The binder covers a mostly helical surface of its target, a four helix bundle protein from Planctomycetota, where hydrophobic side chains lie among charged ones.

Target sequence: MGRIKGDLRERSFQFAVAIVKLVDGFPHGTKGWTIGKQVLRSGTAVGANIFEADHSMTDADFAHECSIARKEASETQYWLQLCCETGLASSDCTSTLIDEASELTRILGAIVRTTQEYIARKNE

Starting minibinder: IELNYKEGIYAIVIALFLNNHPDATKEEALEFMKDLYDFEDDKDLKKAEKIMDKLADSAENSDEVVIKFTSDDDGSSSKELKIPKSLLKNFKN

Co-folded model of the target and the binder:
């Protein structure tokens, strides 16, 4: 088992799948593909960086990868809101994903803060 | 074929691209991945290419390519993704 505890790996993978399914439903065209690519990149990067954090060699690398994952989750909230406001997806389809992205952002933020505090105490 | 969760994420993104660009070549799919993720390091691009090669090889032997996702060699959970052979028709260019 790696450094990630609980169900974060599975949650982030399921989140990536849900983002892909959302984007697959976007209409073809400049708006759908331009915004779709952005939410696709950021949404799938969350799980990819959690995987890297899970296999990290040091506490510093762990905090770094979790920090990247948190940034991607936060960015995904923005793109999902934009999908809703531009009509690419209904508010019903996006509200659950926005809530999950927000929760992942908070979880990863807490992990980063805790890890950085531990590193700081170790060096004192 | 078996993939870890990160490789599985790349595989589902590749499948999405192919669903929307059914005539795409492997090289076009690679360029999409490179542009999407802005890969500055060859490591992840090479990983995406390996996944595409595995998909193409598997498609020679079945009507569907079945991808199993496993966590971190521990095998604690697995998921399946199926890609129709027809979506991989141009990967052997």
């Amino acid at each position: 088992m790696g450094r990630i505890k609980g169900d974060l790996r599975e949650r982030s993978f399921q989140f990536a799948v849900a983002i892909v399914k959302l984007v697959d439903g976007f209409p073809h065209g400049t708006k759908g593909w331009t915004i779709g690519k952005q939410v696709l990149r950021s949404g799938t990067a969350v799980g990819a960086n959690i995987f890297e954090a899970d296999h990290s060699m040091t506490d510093a690398d762990f905090a770094h990868e979790c920090s990247i994952a948190r940034k991607e989750a936060s960015e995904t909230q923005y793109w999902l809101q934009l999908c809703c406001e531009t009509g690419l997806a209904s508010s019903d389809c996006t509200s659950t994903l926005i809530d999950e992205a927000s929760e992942l952002t908070r979880i990863l933020g807490a992990i980063v803060r805790t890890t950085q505090e531990y590193i700081a105490r170790k060096n004192e | 074929i078996e993939l870890n969760y990160k490789e599985g994420i790349y595989a589902i993104v590749i499948a999405l691209f192919l669903n929307n660009h059914p005539d795409a070549t492997k090289e076009e799919a690679l360029e999409f991945m490179k542009d999407l993720y802005d890969f500055e390091d060859d490591k992840d691009l090479k990983k995406a290419e390996k996944i595409m090669d595995k998909l193409a090889d598997s498609a020679e032997n079945s009507d569907e390519v079945v991808i199993k996702f496993t966590s971190d060699d521990d095998g604690s959970s697995s998921k399946e993704l199926k890609i129709p052979k027809s979506l991989l028709k141009n990967f052997k260019n």

Structures and outcomes here reflect a computer model's view of the interface, not laboratory measurements. Each mutant is built on the running best and compared with it.

## Mutant 1

Q: If the binder carries S71V, does its predicted binding get stronger?

A: Yes, much stronger. In a binder loop, Ser71 only grazes target Arg9. Valine rests against target Arg9 and Phe13 and makes a backbone hydrogen bond to that arginine, which also gains a salt bridge with binder Asp72. A branched hydrophobic group probably anchors the loop better than a small hydroxyl. The swap is kept.

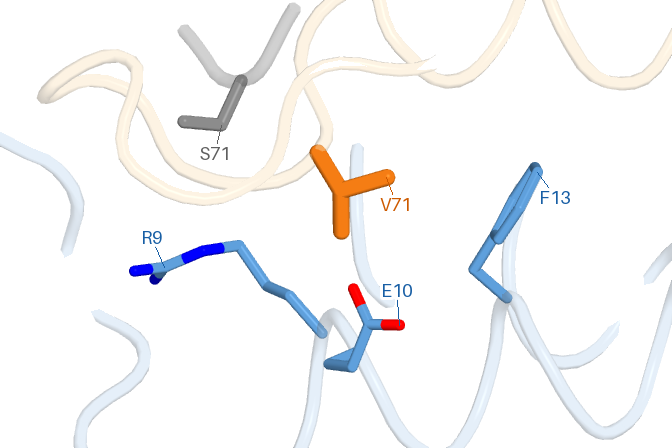
S71V, old side chain gray and new orange, with target Arg9, Glu10 and Phe13 in blue. Here and below, any dashes link polar atoms that lie close in one sampled model; the text counts only contacts that most of the models share.

## Mutant 2

Q: I need a binder at least as good as the running best. Does Y5M clear that bar?

A: Yes, it is predicted to surpass it. In the binder's first helix, Tyr5 hydrogen-bonds to target Ser12 and the backbone of Arg9 and Phe13. Methionine gives up those bonds but keeps contact with target Phe13, Gly47 and Phe51 and leans on Arg9. Its flexible, nonpolar chain may fit better than a rigid ring. Met5 carries forward.

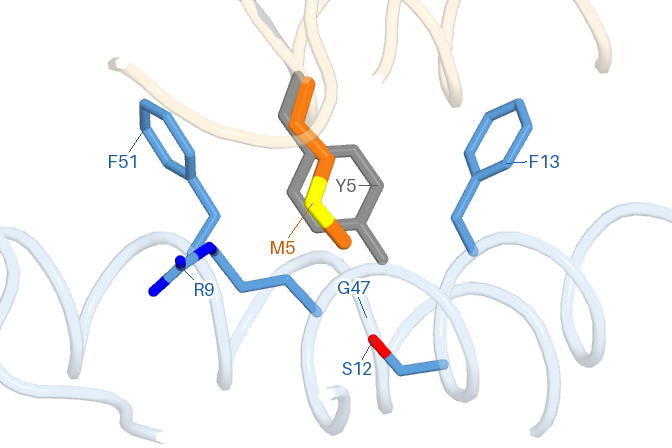
Y5M with target Arg9, Ser12, Phe13, Gly47 and Phe51.

## Mutant 3

Q: Would N20K bind more weakly than the running best, or more strongly?

A: Probably neither; the predictions are roughly equal. This first-helix position trades a hydrogen bond with target Asp24 for contact with target Trp33, apparently an even exchange. Asn20 stays.

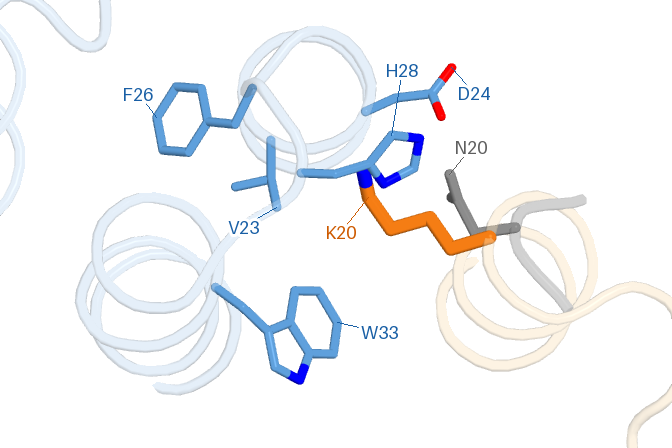
N20K with target Asp24, His28 and Trp33.

## Mutant 4

Q: Does predicted binding rise after V13A, L36V and V71I?

A: No, it falls sharply. Alanine loses binder Val13's hold on target Leu40 and Thr44. In the second helix, Val36 touches target Trp33 instead of Lys37, while Ile71 preserves the loop's contacts. Shortening two hydrophobic side chains beside target Leu40 is a plausible cause, though no swap is isolated.

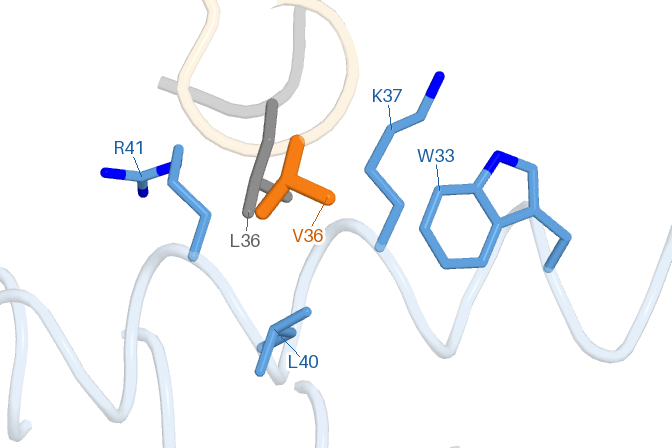
L36V with target Trp33, Lys37, Leu40 and Arg41.

## Mutant 5

Q: With Y37S, F69Q and V71R, is the binder expected to hold more tightly?

A: No, far more weakly, and it adopts a different pose. Binder Ser37 loses tyrosine's contacts with target Arg41 and Thr44, and Gln69, on the second strand, leaves target Phe13. Binder Arg71 ends up against the like charge of target Arg41. Any of these could contribute.

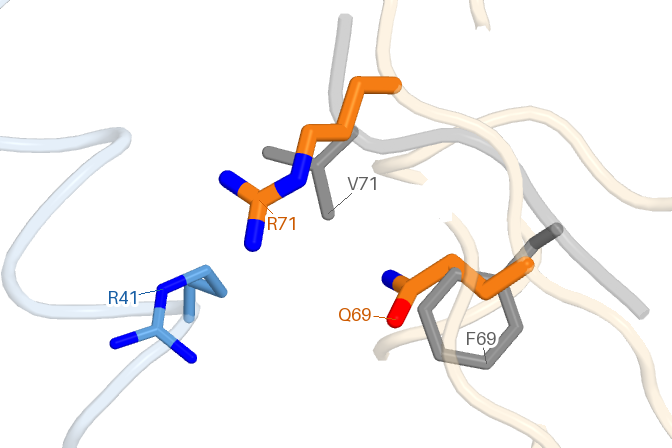
V71R and F69Q with target Arg41, the old binder overlaid on the new pose.

## Mutant 6

Q: Does D73S at least equal the running best?

A: Yes, it matches it in the prediction. Binder loop residue Asp73 hydrogen-bonds to target His55 but sits near negative Asp54. Serine sheds both interactions and touches target Met1, so gain and loss may cancel. The running best is unchanged.

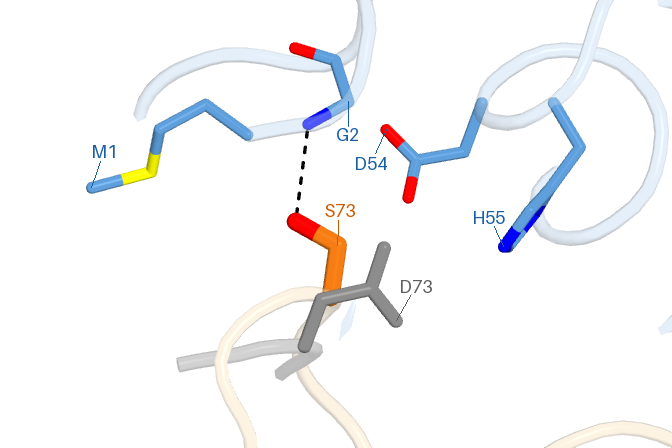
D73S with target Met1, Asp54 and His55.

## Mutant 7

Q: Would D44N weaken or strengthen predicted binding?

A: Weaken it, most likely. Asp44, in the binder's third helix, lies near target Glu52, and asparagine removes that like-charge pairing without forming a lasting contact. That ought to help, so the contacts do not explain the result.

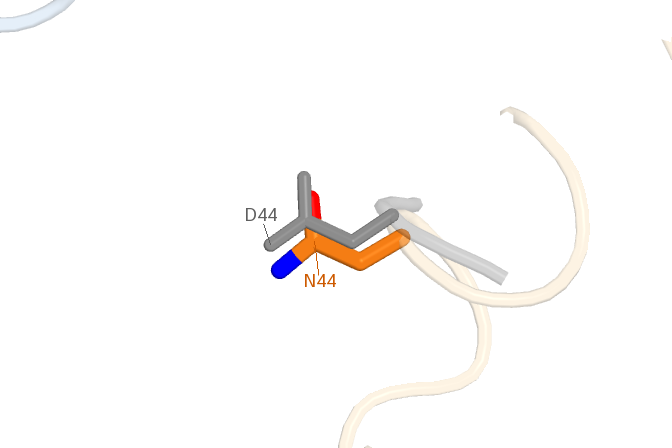
D44N, with no target residue near enough to draw.

## Mutant 8

Q: Does computed binding rise after V13G, L16V and V71I?

A: No, it drops steeply, and the model cannot place the binder reliably. In the running best, binder Val13 and Leu16 both meet target Leu40. Trimming them removes hydrophobic bulk, and glycine can destabilize a helix, but there are no trustworthy new contacts to confirm either explanation.

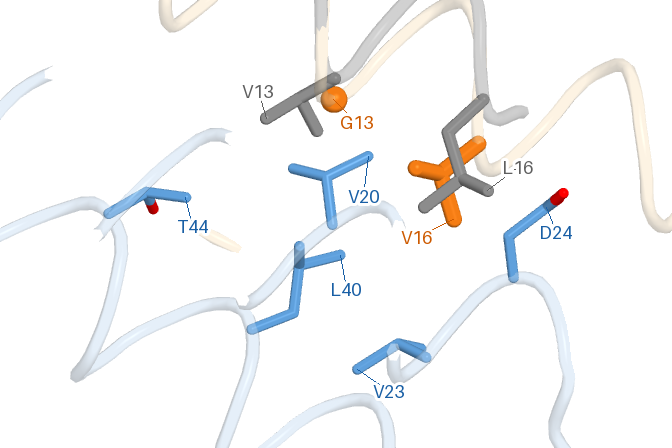
L16V and V13G with target Val20, Val23, Asp24, Leu40 and Thr44.

## Mutant 9

Q: If the binder carries L16I, D35M and D73N, does its predicted grip tighten?

A: No, it weakens instead. Binder Ile16 still touches target Val20 and Asp24 but misses Leu40. Met35, in the second helix, forfeits a salt bridge with target Lys37. Binder Asn73 hydrogen-bonds to target Asp54 rather than His55, easing a repulsion. The losses may outweigh that relief.

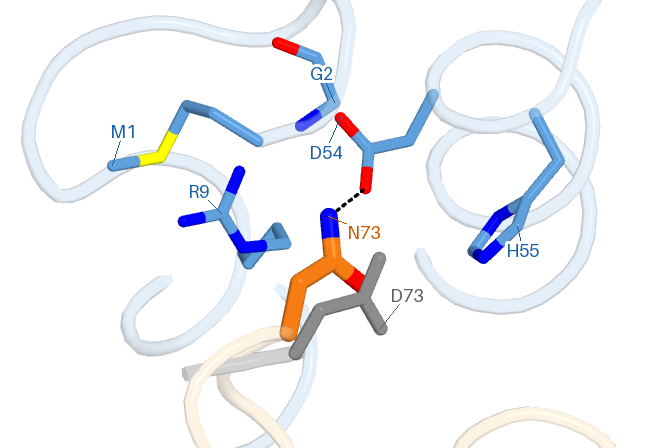
D73N with target Arg9, Asp54 and His55.

## Mutant 10

Q: Is V71A at least as good as the running best?

A: No, it is predicted to fall far short. Alanine loses valine's contacts with target Arg9, Glu10 and Phe13, and binder Lys6 slips off target Ala48. Alanine and the original serine both fare poorly, suggesting that this position needs enough nonpolar bulk to reach the target.

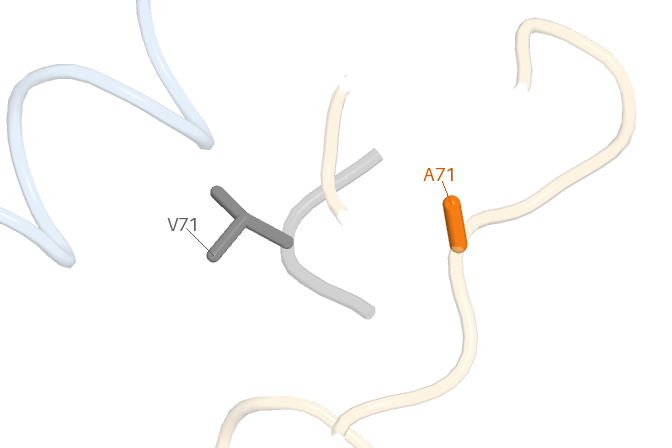
V71A, the old binder overlaid on the new pose, with no target residue near enough to draw.

## Mutant 11

Q: Would Y37F bind more weakly or more strongly?

A: More weakly, the model suggests. The binder's ring still lies against target Arg41, but without its hydroxyl it cannot hydrogen-bond to target Thr44. Since only that group is removed, the bond probably matters.

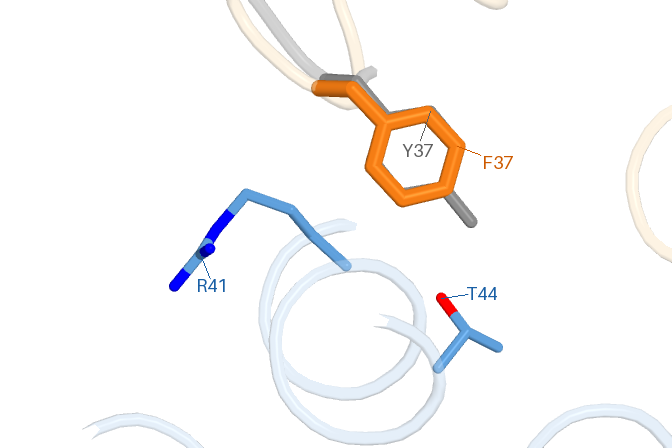
Y37F with target Arg41 and Thr44.

## Mutant 12

Q: Does predicted binding rise after I12L, F69I and K79H?

A: Yes, it rises. All three new side chains touch target Phe13, as their predecessors do. In the first helix, Leu12 lets go of target Val20, while binder Leu16 picks up target Val23. On the third strand, His79 replaces lysine's salt bridge to target Glu10 with a hydrogen bond. The fit around the target's ring may improve, but no single swap earns the credit. All three are kept.

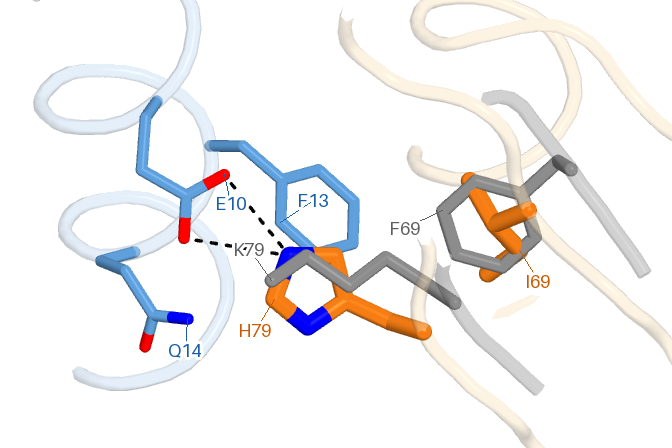
K79H and F69I with target Glu10, Phe13 and Gln14.

## Mutant 13

Q: With I9Q, is binding expected to get stronger?

A: No, it weakens. Ile9, in the binder's first helix, spans target Phe13, Ala16, Thr44 and Gly47; glutamine retains only Thr44. Binder Lys6 and Val13 also lose contact with target Ala48 and Thr44, respectively. A polar amide seems ill suited to this largely nonpolar patch.

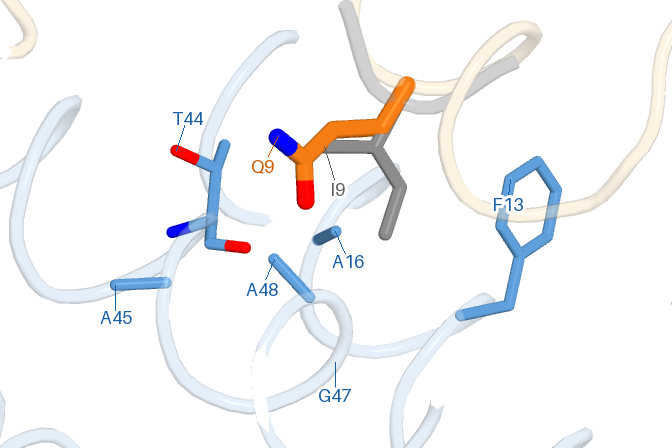
I9Q with target Phe13, Ala16, Thr44 and Gly47.

## Mutant 14

Q: Does N20K, made on the current running best, measure up to it?

A: Yes, the two are predicted to be about level. Binder Asn20 only brushes target Asp24 and His28. Lysine reaches target Trp33 and hydrogen-bonds to the backbone of Asp24 and Phe26. These additions bring no clear benefit, perhaps because they lie at the interface's edge. Asn20 remains.

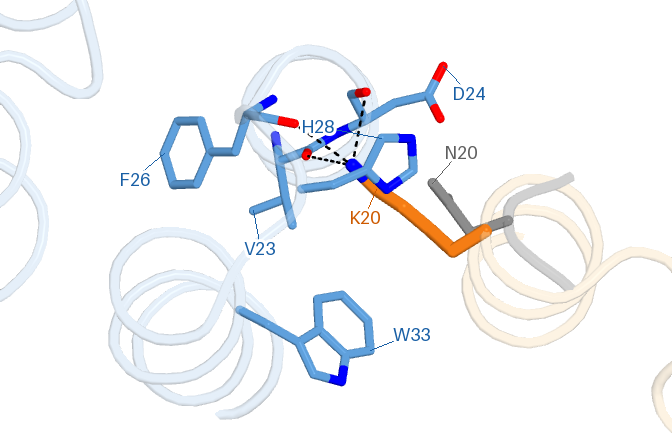
N20K with target Asp24, Phe26, His28 and Trp33.

## Mutant 15

Q: Would H21M make predicted binding weaker or stronger?

A: Probably neither. At this binder loop position, neither histidine nor methionine touches the target consistently, which fits the flat result. His21 stays.

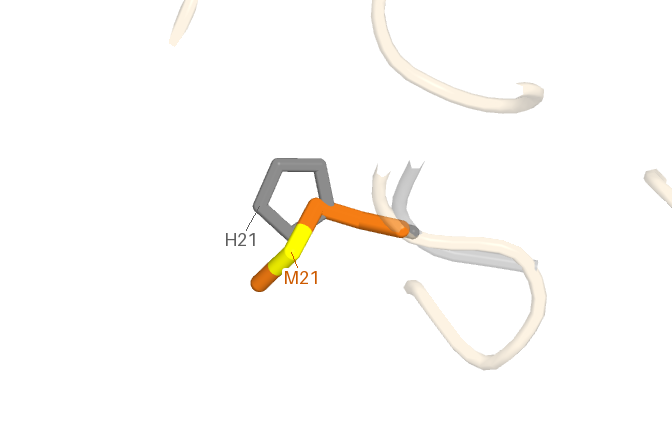
H21M, with no target residue near enough to draw.

## Mutant 16

Q: Does modelled binding rise after K6W, I9Y and H79F?

A: No, it falls a long way. Binder Trp6 loses lysine's salt bridge to target Glu52, and Phe79 loses the hydrogen bond to target Glu10. Binder Tyr9 adds contact with target Ala48, but Val13 comes off target Thr44. Lost polar partners and crowding by larger rings could both contribute.

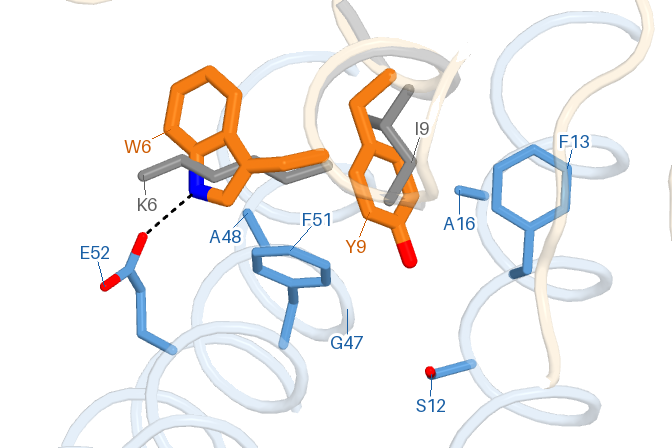
I9Y and K6W with target Phe13, Ala48, Phe51 and Glu52.

## Mutant 17

Q: If the binder carries I9L, L36F and D72E, does its predicted binding strengthen?

A: No, it weakens. Binder Leu9 gains target Ala48 but leaves Ala16 and Thr44. Binder Phe36 keeps leucine's partners and Glu72 keeps the salt bridge to target Arg9, but binder Asp35 loses its bridge to target Lys37. Altered side-chain shapes may be responsible, though their effects cannot be separated.

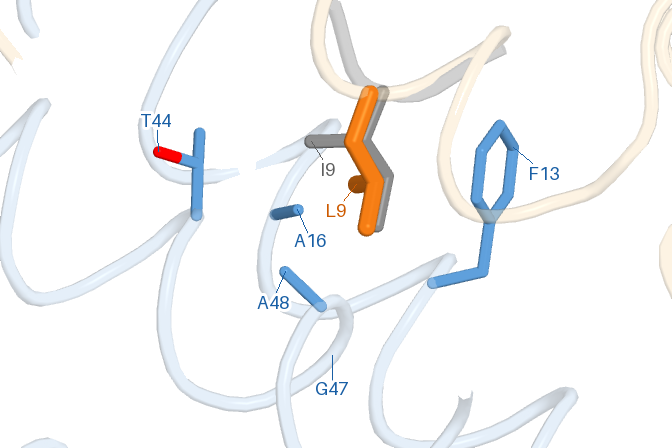
I9L with target Phe13, Ala16, Thr44, Gly47 and Ala48.

## What the predictions favor

The overall best is mutant 12, which carries Y5M, I12L, F69I, S71V and K79H. It has a confidently modelled interface and is predicted to bind far better than the starting design.

Final sequence: IELNMKEGIYALVIALFLNNHPDATKEEALEFMKDLYDFEDDKDLKKAEKIMDKLADSAENSDEVVIKITVDDDGSSSHELKIPKSLLKNFKN

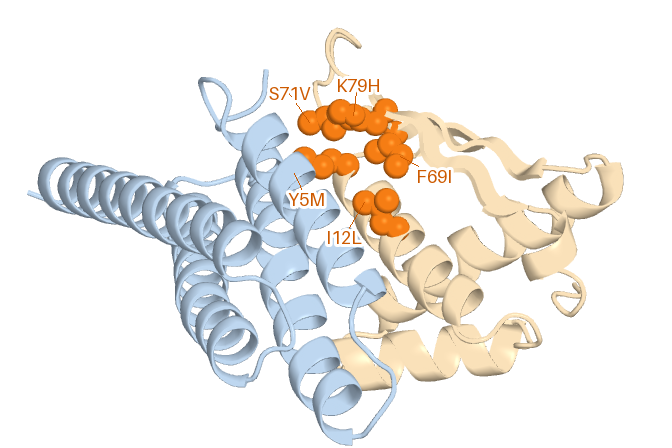
The final complex, target pale blue and binder pale orange, with side chains that differ from the start as orange spheres.

The predictions favor surrounding target Phe13 with nonpolar side chains, here binder Met5, Ile9, Leu12, Ile69 and Val71. Single swaps support flexible methionine at binder position 5, isoleucine over glutamine at 9, and valine over serine or alanine at 71. Hydrophobic binder Val13, Leu16 and Leu36 cover target Leu40, and mutants that shrink them fare badly, although always alongside other swaps.

Among polar contacts, the hydrogen bond from binder Tyr37 to target Thr44 has the clearest support. The best design also pairs binder Lys6, Asp35, Asp72 and His79 with target Glu52, Lys37, Arg9 and Glu10, respectively. The swaps tried alone at binder positions 20, 21 and 73 change little.

The predictions argue against shortening the hydrophobic anchors, making them polar, or adding several large rings at once. They also caution against removing a like charge on sight, since D73S brings no gain and D44N does worse.